A minibinder for an amino acid ABC transporter substrate-binding protein

The target was an amino acid ABC transporter substrate-binding protein from Bacillota.

Target sequence: MKFKKYLKLAAVGLASITILSACGSNDDTSAGTSTKSNGDVRKVKVAYDQASKPISWQDEKGNATGYDVEVMKLVDELLPEYEFEYVGTTSDDLLIGVEQGKYQVGVKNAFWTEERTAKFIFPQEFLGLSSTGLVLKKENEQIKSLEDFASAELSLAPIAANNAQYTIIDEYNKENPDNPVKLEAGDAFTVDVVQWVNEGRVDGGITLEGVFEKQVLAEDGPYYNLKDEVVYNEFAVIKTWPLFNKKEQEFADAYDKAIKQLKEQKKTSELSTEFYGRDLFEVLDSVKR

Starting binder: MPVTEAEGLERLEEFRERHDVFDGETFQEFLALQPPSLSIGERIVAYLERREPLVERYEREAR

All structures and changes in binding were predicted by computation, and none was checked by measurement.

We began with p.Glu13Ala + p.Arg60Glu, which ranked better than the starting binder. Neither position, in the first and third helices respectively, touched the target steadily before or after. Binder Gln28 gained a hydrogen bond to the backbone of target Ala188, but any link to the mutations was indirect. This candidate became the working design.

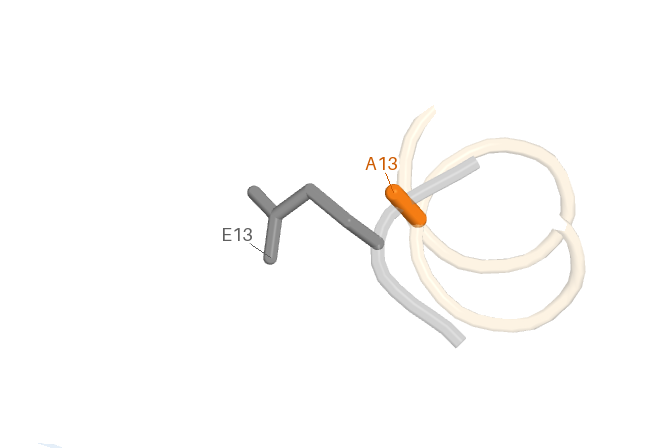
The binder's p.Glu13Ala, old side chain gray and new orange, with no target residue (blue in other close-ups) near enough to draw. Here and below, any dashes link polar atoms that lie close in one sampled model; the discussion ignores those that don't recur across predictions.

Next came p.Arg51Ile, and the predicted effect was positive. In the third helix, arginine had formed a salt bridge with target Asp92 and rested against Ile96; isoleucine simply lay against Asp92. The bridge was evidently dispensable, perhaps because binder Arg50 already paired with that aspartate. We carried the mutation forward.

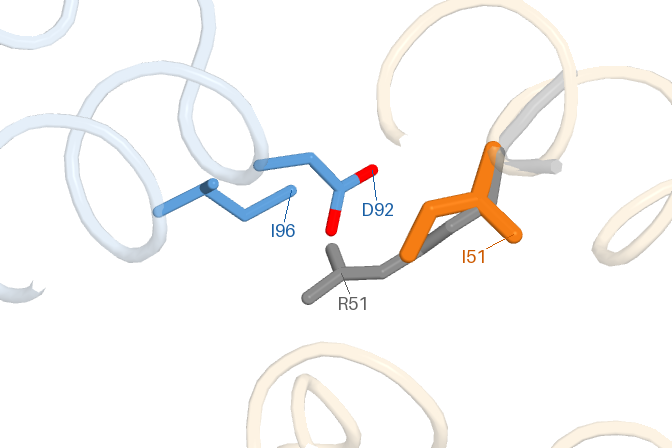
The p.Arg51Ile site with target Asp92 and Ile96.

The candidate p.Glu5Lys + p.Leu54Val ranked worse. Position 5, in the first helix, touched target Thr190 with either charge. In the third helix, valine still met target Asp93 and Ile96 but lost leucine's contact with Asp92, so its shorter reach may have contributed.

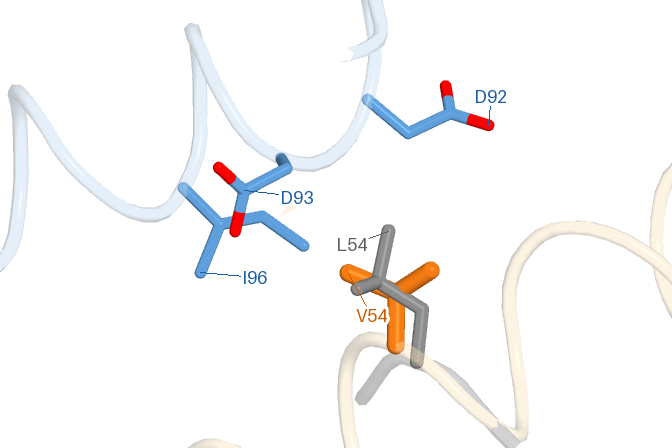
The p.Leu54Val site beside target Asp92, Asp93 and Ile96.

With p.Leu12Phe, predicted binding was weaker. This first-helix leucine had no steady target contact, and the new ring only grazed target Phe189. Meanwhile binder Phe22 lost Phe189, and binder Asp20 lost its salt bridge to target Lys119. The added bulk may have unsettled its neighbors.

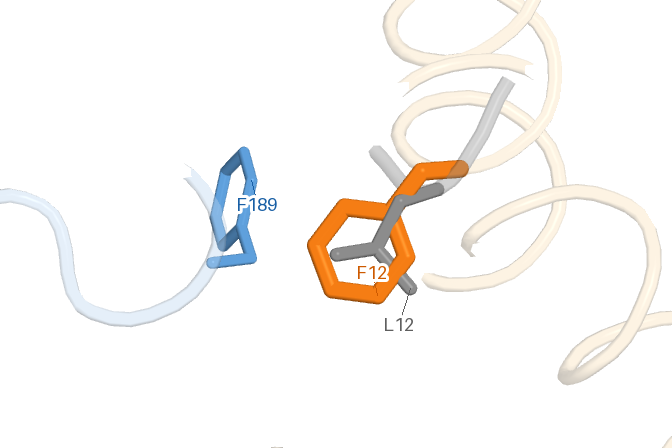
The p.Leu12Phe site near target Phe189.

The pair p.Leu9Val + p.Asp23Ser was predicted to be highly damaging. Binder Asp23, in the loop before the second helix, had leaned on target Leu95 and formed a salt bridge with Arg116. Serine, short and uncharged, only brushed Leu95 and Lys119, and binder Glu25 took over the bridge. In the first helix, position 9 went from no steady contact to grazing target Thr190. Losing the aspartate was a plausible cause, though not an isolated one.

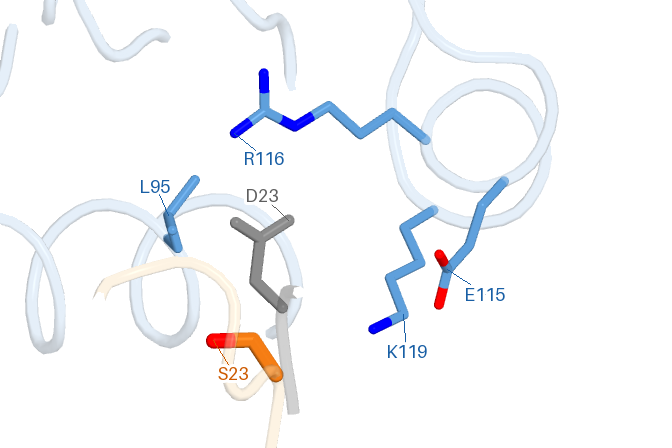
The p.Asp23Ser site among target Leu95, Glu115, Arg116 and Lys119.

In the second helix, p.Phe27Ala was predicted to be tolerated, ranking about the same. Alanine gave up most of the ring's contact with target Phe189, but binder Ile44 now reached that residue and may have compensated. The working design stayed as it was.

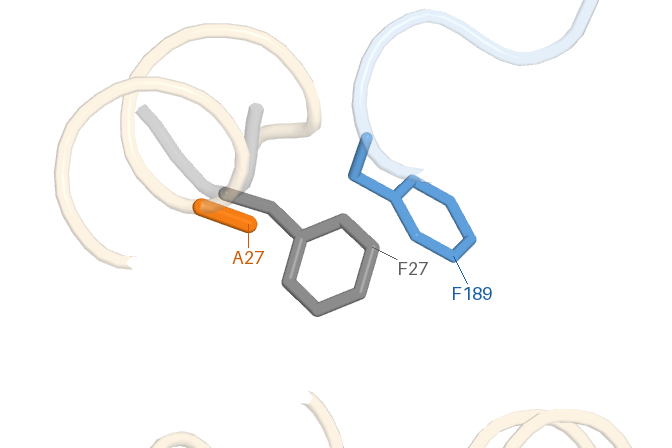
The p.Phe27Ala site facing target Phe189.

For p.Asp23Arg + p.Arg43Asn, the predicted effect was strongly negative. No reliable placement on the target emerged. Both original residues had formed salt bridges, Asp23 with target Arg116 and Arg43, in the third helix, with target Asp192. Reversing one charge and removing the other presumably sacrificed both pairings.

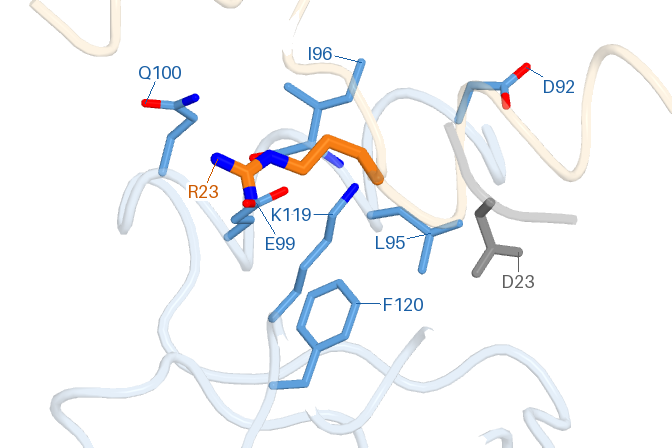
The p.Asp23Arg variant overlaid on the earlier pose, near target Leu95, Glu99 and Lys119.

The model found p.Phe22Asn + p.Glu29Trp far less likely to bind, and could not dock it with confidence. The binder's loop residue Phe22 had lain against target Phe189, while Glu29, in the second helix, had touched target Val211 and paired with Lys214. Asparagine offered no aromatic surface and tryptophan no negative charge; either loss could have mattered.

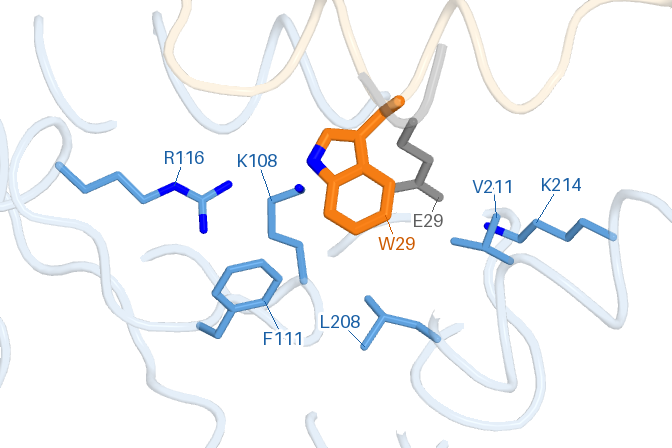
The p.Glu29Trp variant in the earlier pose, near target Lys108, Val211 and Lys214.

Then came p.Asp20Lys + p.Asp23Ala, which ranked far worse. These loop aspartates had formed salt bridges with target Lys119 and Arg116, respectively. Now the binder sat differently, with Lys20 against target Asp192, Gln195 and Trp196, and Ala23 skimming Thr190. The acidic loop may have helped set the binder's orientation.

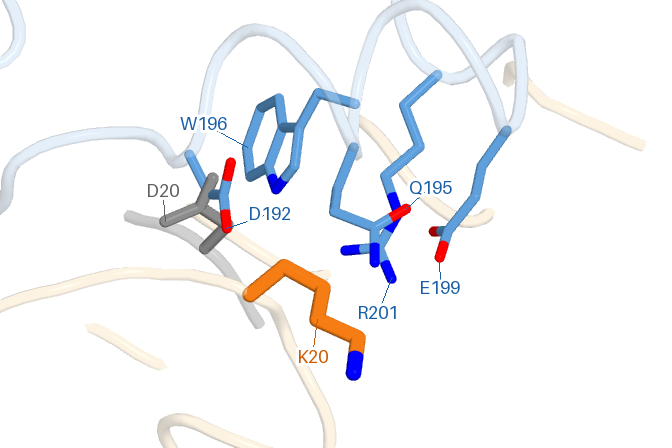
The p.Asp20Lys site, with the old binder laid onto the new pose, near target Asp192, Gln195 and Trp196.

Predicted binding was much weaker for p.Ala32Lys + p.Pro36Glu, and its position on the target was uncertain. The backbone of binder Ala32, in the second helix, had hydrogen-bonded to target Gln215, and Pro36, in the following loop, had nestled against target Pro222 and Tyr223. Long, charged side chains may have fitted poorly at such close quarters.

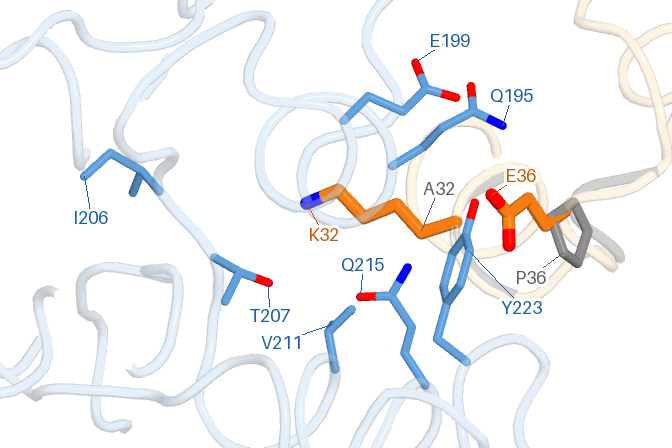
The p.Ala32Lys + p.Pro36Glu variant in the earlier pose, near target Val211, Gln215 and Tyr223.

The candidate p.Phe22Arg + p.Glu29Arg ranked far worse, with no dependable pose. It replaced the ring that had met target Phe189 and put a positive charge where glutamate had paired with target Lys214. Repulsion was plausible, but the earlier neutral replacements had also fared badly, suggesting that losing the original side chains was enough.

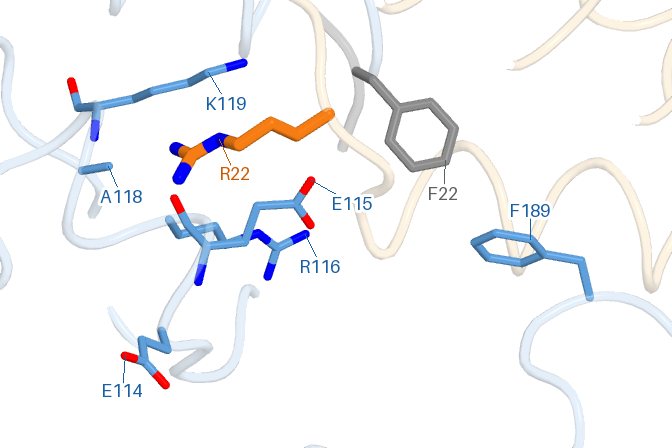
The p.Phe22Arg variant in the earlier pose, near target Arg116, Lys119 and Phe189.

With p.Leu33Phe + p.Tyr58His, the predicted effect was strongly negative. In the second helix, phenylalanine extended leucine's contact with target Lys214 to Val211 and Gln215, but binder Glu29 lost its hold on Val211 and Lys214. In the third helix, histidine kept tyrosine's hydrogen bond to target Asp93 and added one to Gln100, yet no longer covered Gly97 or Lys102. The new contacts apparently did not repay those lost.

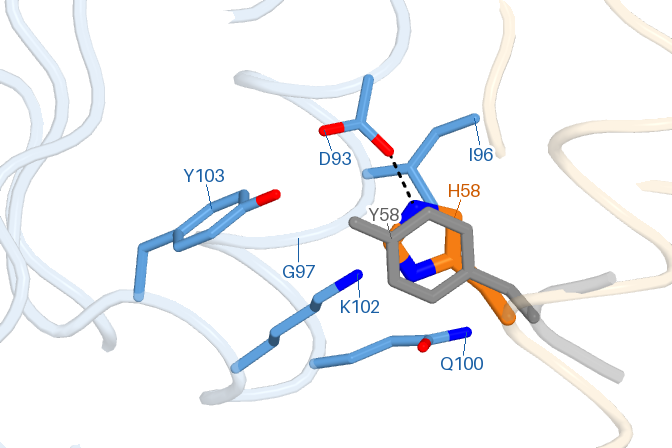
The p.Tyr58His site with target Asp93, Ile96, Gly97, Gln100 and Lys102.

By the model, p.Leu33Arg + p.Ile40Leu was much less likely to bind. No trustworthy complex was obtained. Arginine brought a like charge to where leucine had touched target Lys214, a possible source of repulsion. The third-helix mutation also reshaped a side chain that had rested on target Thr190, so the cause remained open.

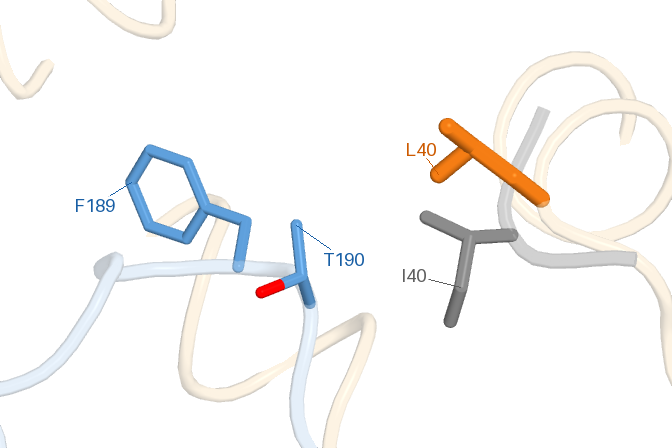
The p.Ile40Leu variant in the earlier pose, beside target Phe189 and Thr190.

The combination p.Gly24Leu + p.Ile51Met was predicted to be advantageous. At the start of the second helix, glycine's backbone hydrogen bond to target Glu115 gave way to leucine lying against Phe189. Binder Leu9 also reached that ring as Phe22 left it, and binder Phe27 gained target Thr190. Methionine kept isoleucine's contact with target Asp92. Hydrophobic cover for Phe189 was an appealing explanation, though neither mutation was tested alone. Both entered the working design.

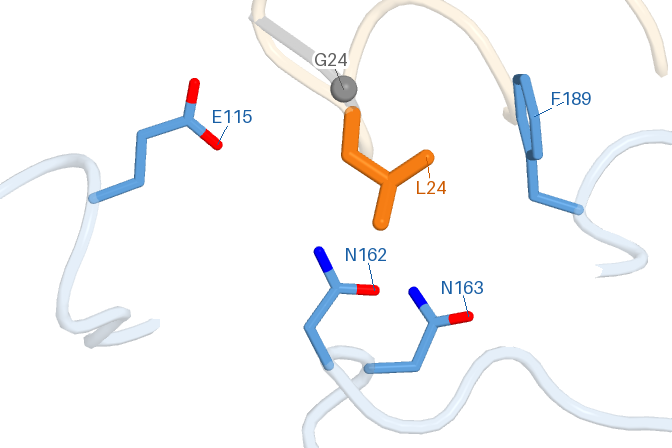
The p.Gly24Leu site with target Glu115, Asn162, Asn163 and Phe189.

We then saw p.Pro35Arg + p.Leu54Arg rank far worse. Loop position 35 only skimmed target Pro222 with either residue. Arg54 gained a salt bridge to target Asp93 but lost leucine's contacts with Asp92 and Ile96, and binder Tyr58 lost its hydrogen bond to Asp93. Together with the valine result, this suggested that leucine's fit mattered more than matching the nearby charge.

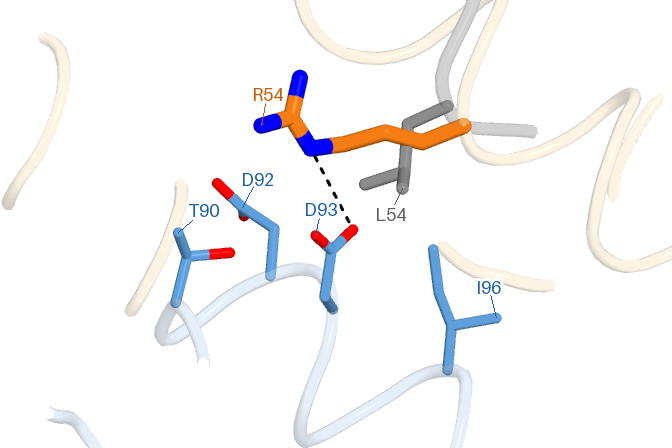
The p.Leu54Arg site with target Thr90, Asp92, Asp93 and Ile96.

On its own, p.Tyr58Leu made predicted binding much weaker. Tyrosine had hydrogen-bonded to target Asp93 and spread across Ile96, Gly97, Gln100 and Lys102; leucine reached only Ile96. Since histidine had kept the hydrogen bond in another poorly ranked candidate, the broad ring probably mattered along with the hydroxyl.

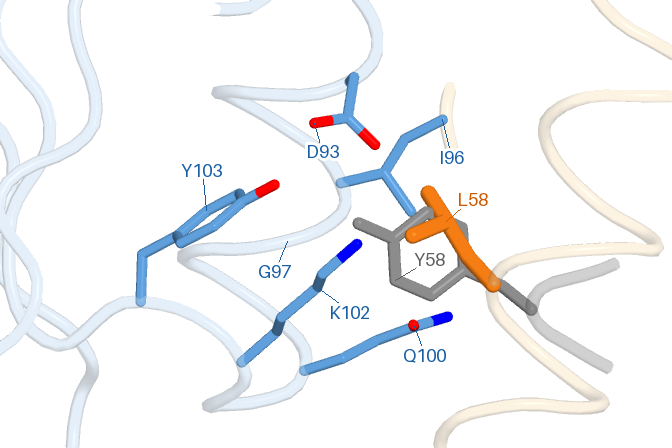
The p.Tyr58Leu site with target Asp93, Ile96, Gly97, Gln100 and Lys102.

The pair p.Leu33Ala + p.Arg43Ala ranked worse. Binder Leu33 had lain against target Lys214 and Gln215, and Arg43 had paired with target Asp192. Neither alanine kept a steady contact, presumably being too short, and a new salt bridge from binder Glu29 to target Lys108 did not appear to compensate.

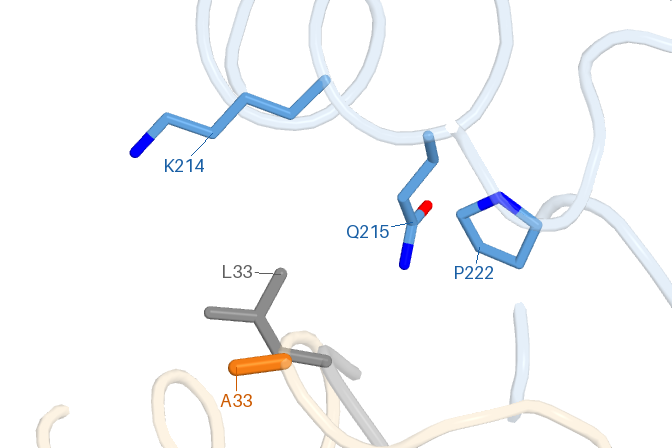
The p.Leu33Ala site near target Lys214, Gln215 and Pro222.

The best design overall therefore carried p.Glu13Ala + p.Gly24Leu + p.Arg51Met + p.Arg60Glu. It ranked far better than the start, and its interface was predicted with confidence.

Final binder: MPVTEAEGLERLAEFRERHDVFDLETFQEFLALQPPSLSIGERIVAYLERMEPLVERYEEEAR

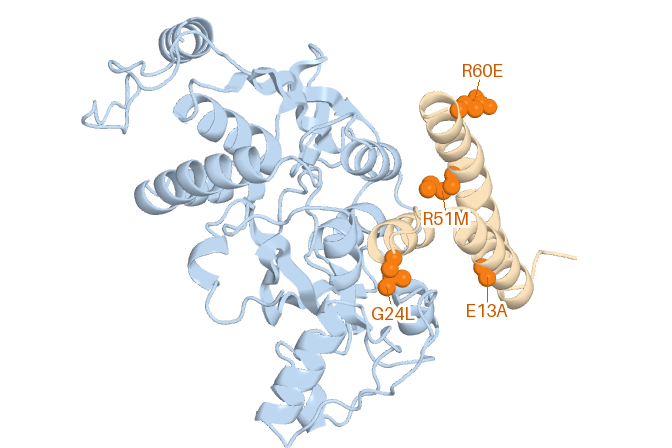
The final complex, target pale blue and binder pale orange, with side chains that differ from the start as orange spheres.

So what did this target want? Along its helix from Asp92 to Gln100, the predictions favored binder Tyr58, the best-supported requirement, with leucine at 54 and an uncharged, hydrophobic residue at 51. Around target Phe189 and Thr190, they favored hydrophobic cover, supplied by binder Leu9, Leu12, Leu24, Phe27, Leu31 and Ile40, although Phe27 had been replaceable in an earlier design.

On evidence from paired mutations, the predictions also favored keeping the binder's charges matched to the target's: Asp20 to Lys119, Asp23 to Arg116, Glu29 to Lys214 and Arg43 to Asp192. The same kind of evidence supported binder Phe22, and compact, nonpolar Ala32, Leu33 and Pro36 along the target surface from Lys214 to Tyr223. What the predictions disfavored was stripping or reversing those charges, enlarging position 12, shrinking 54 or 58, and trading a close-fitting nonpolar side chain for a long charged one, even where a new salt bridge formed.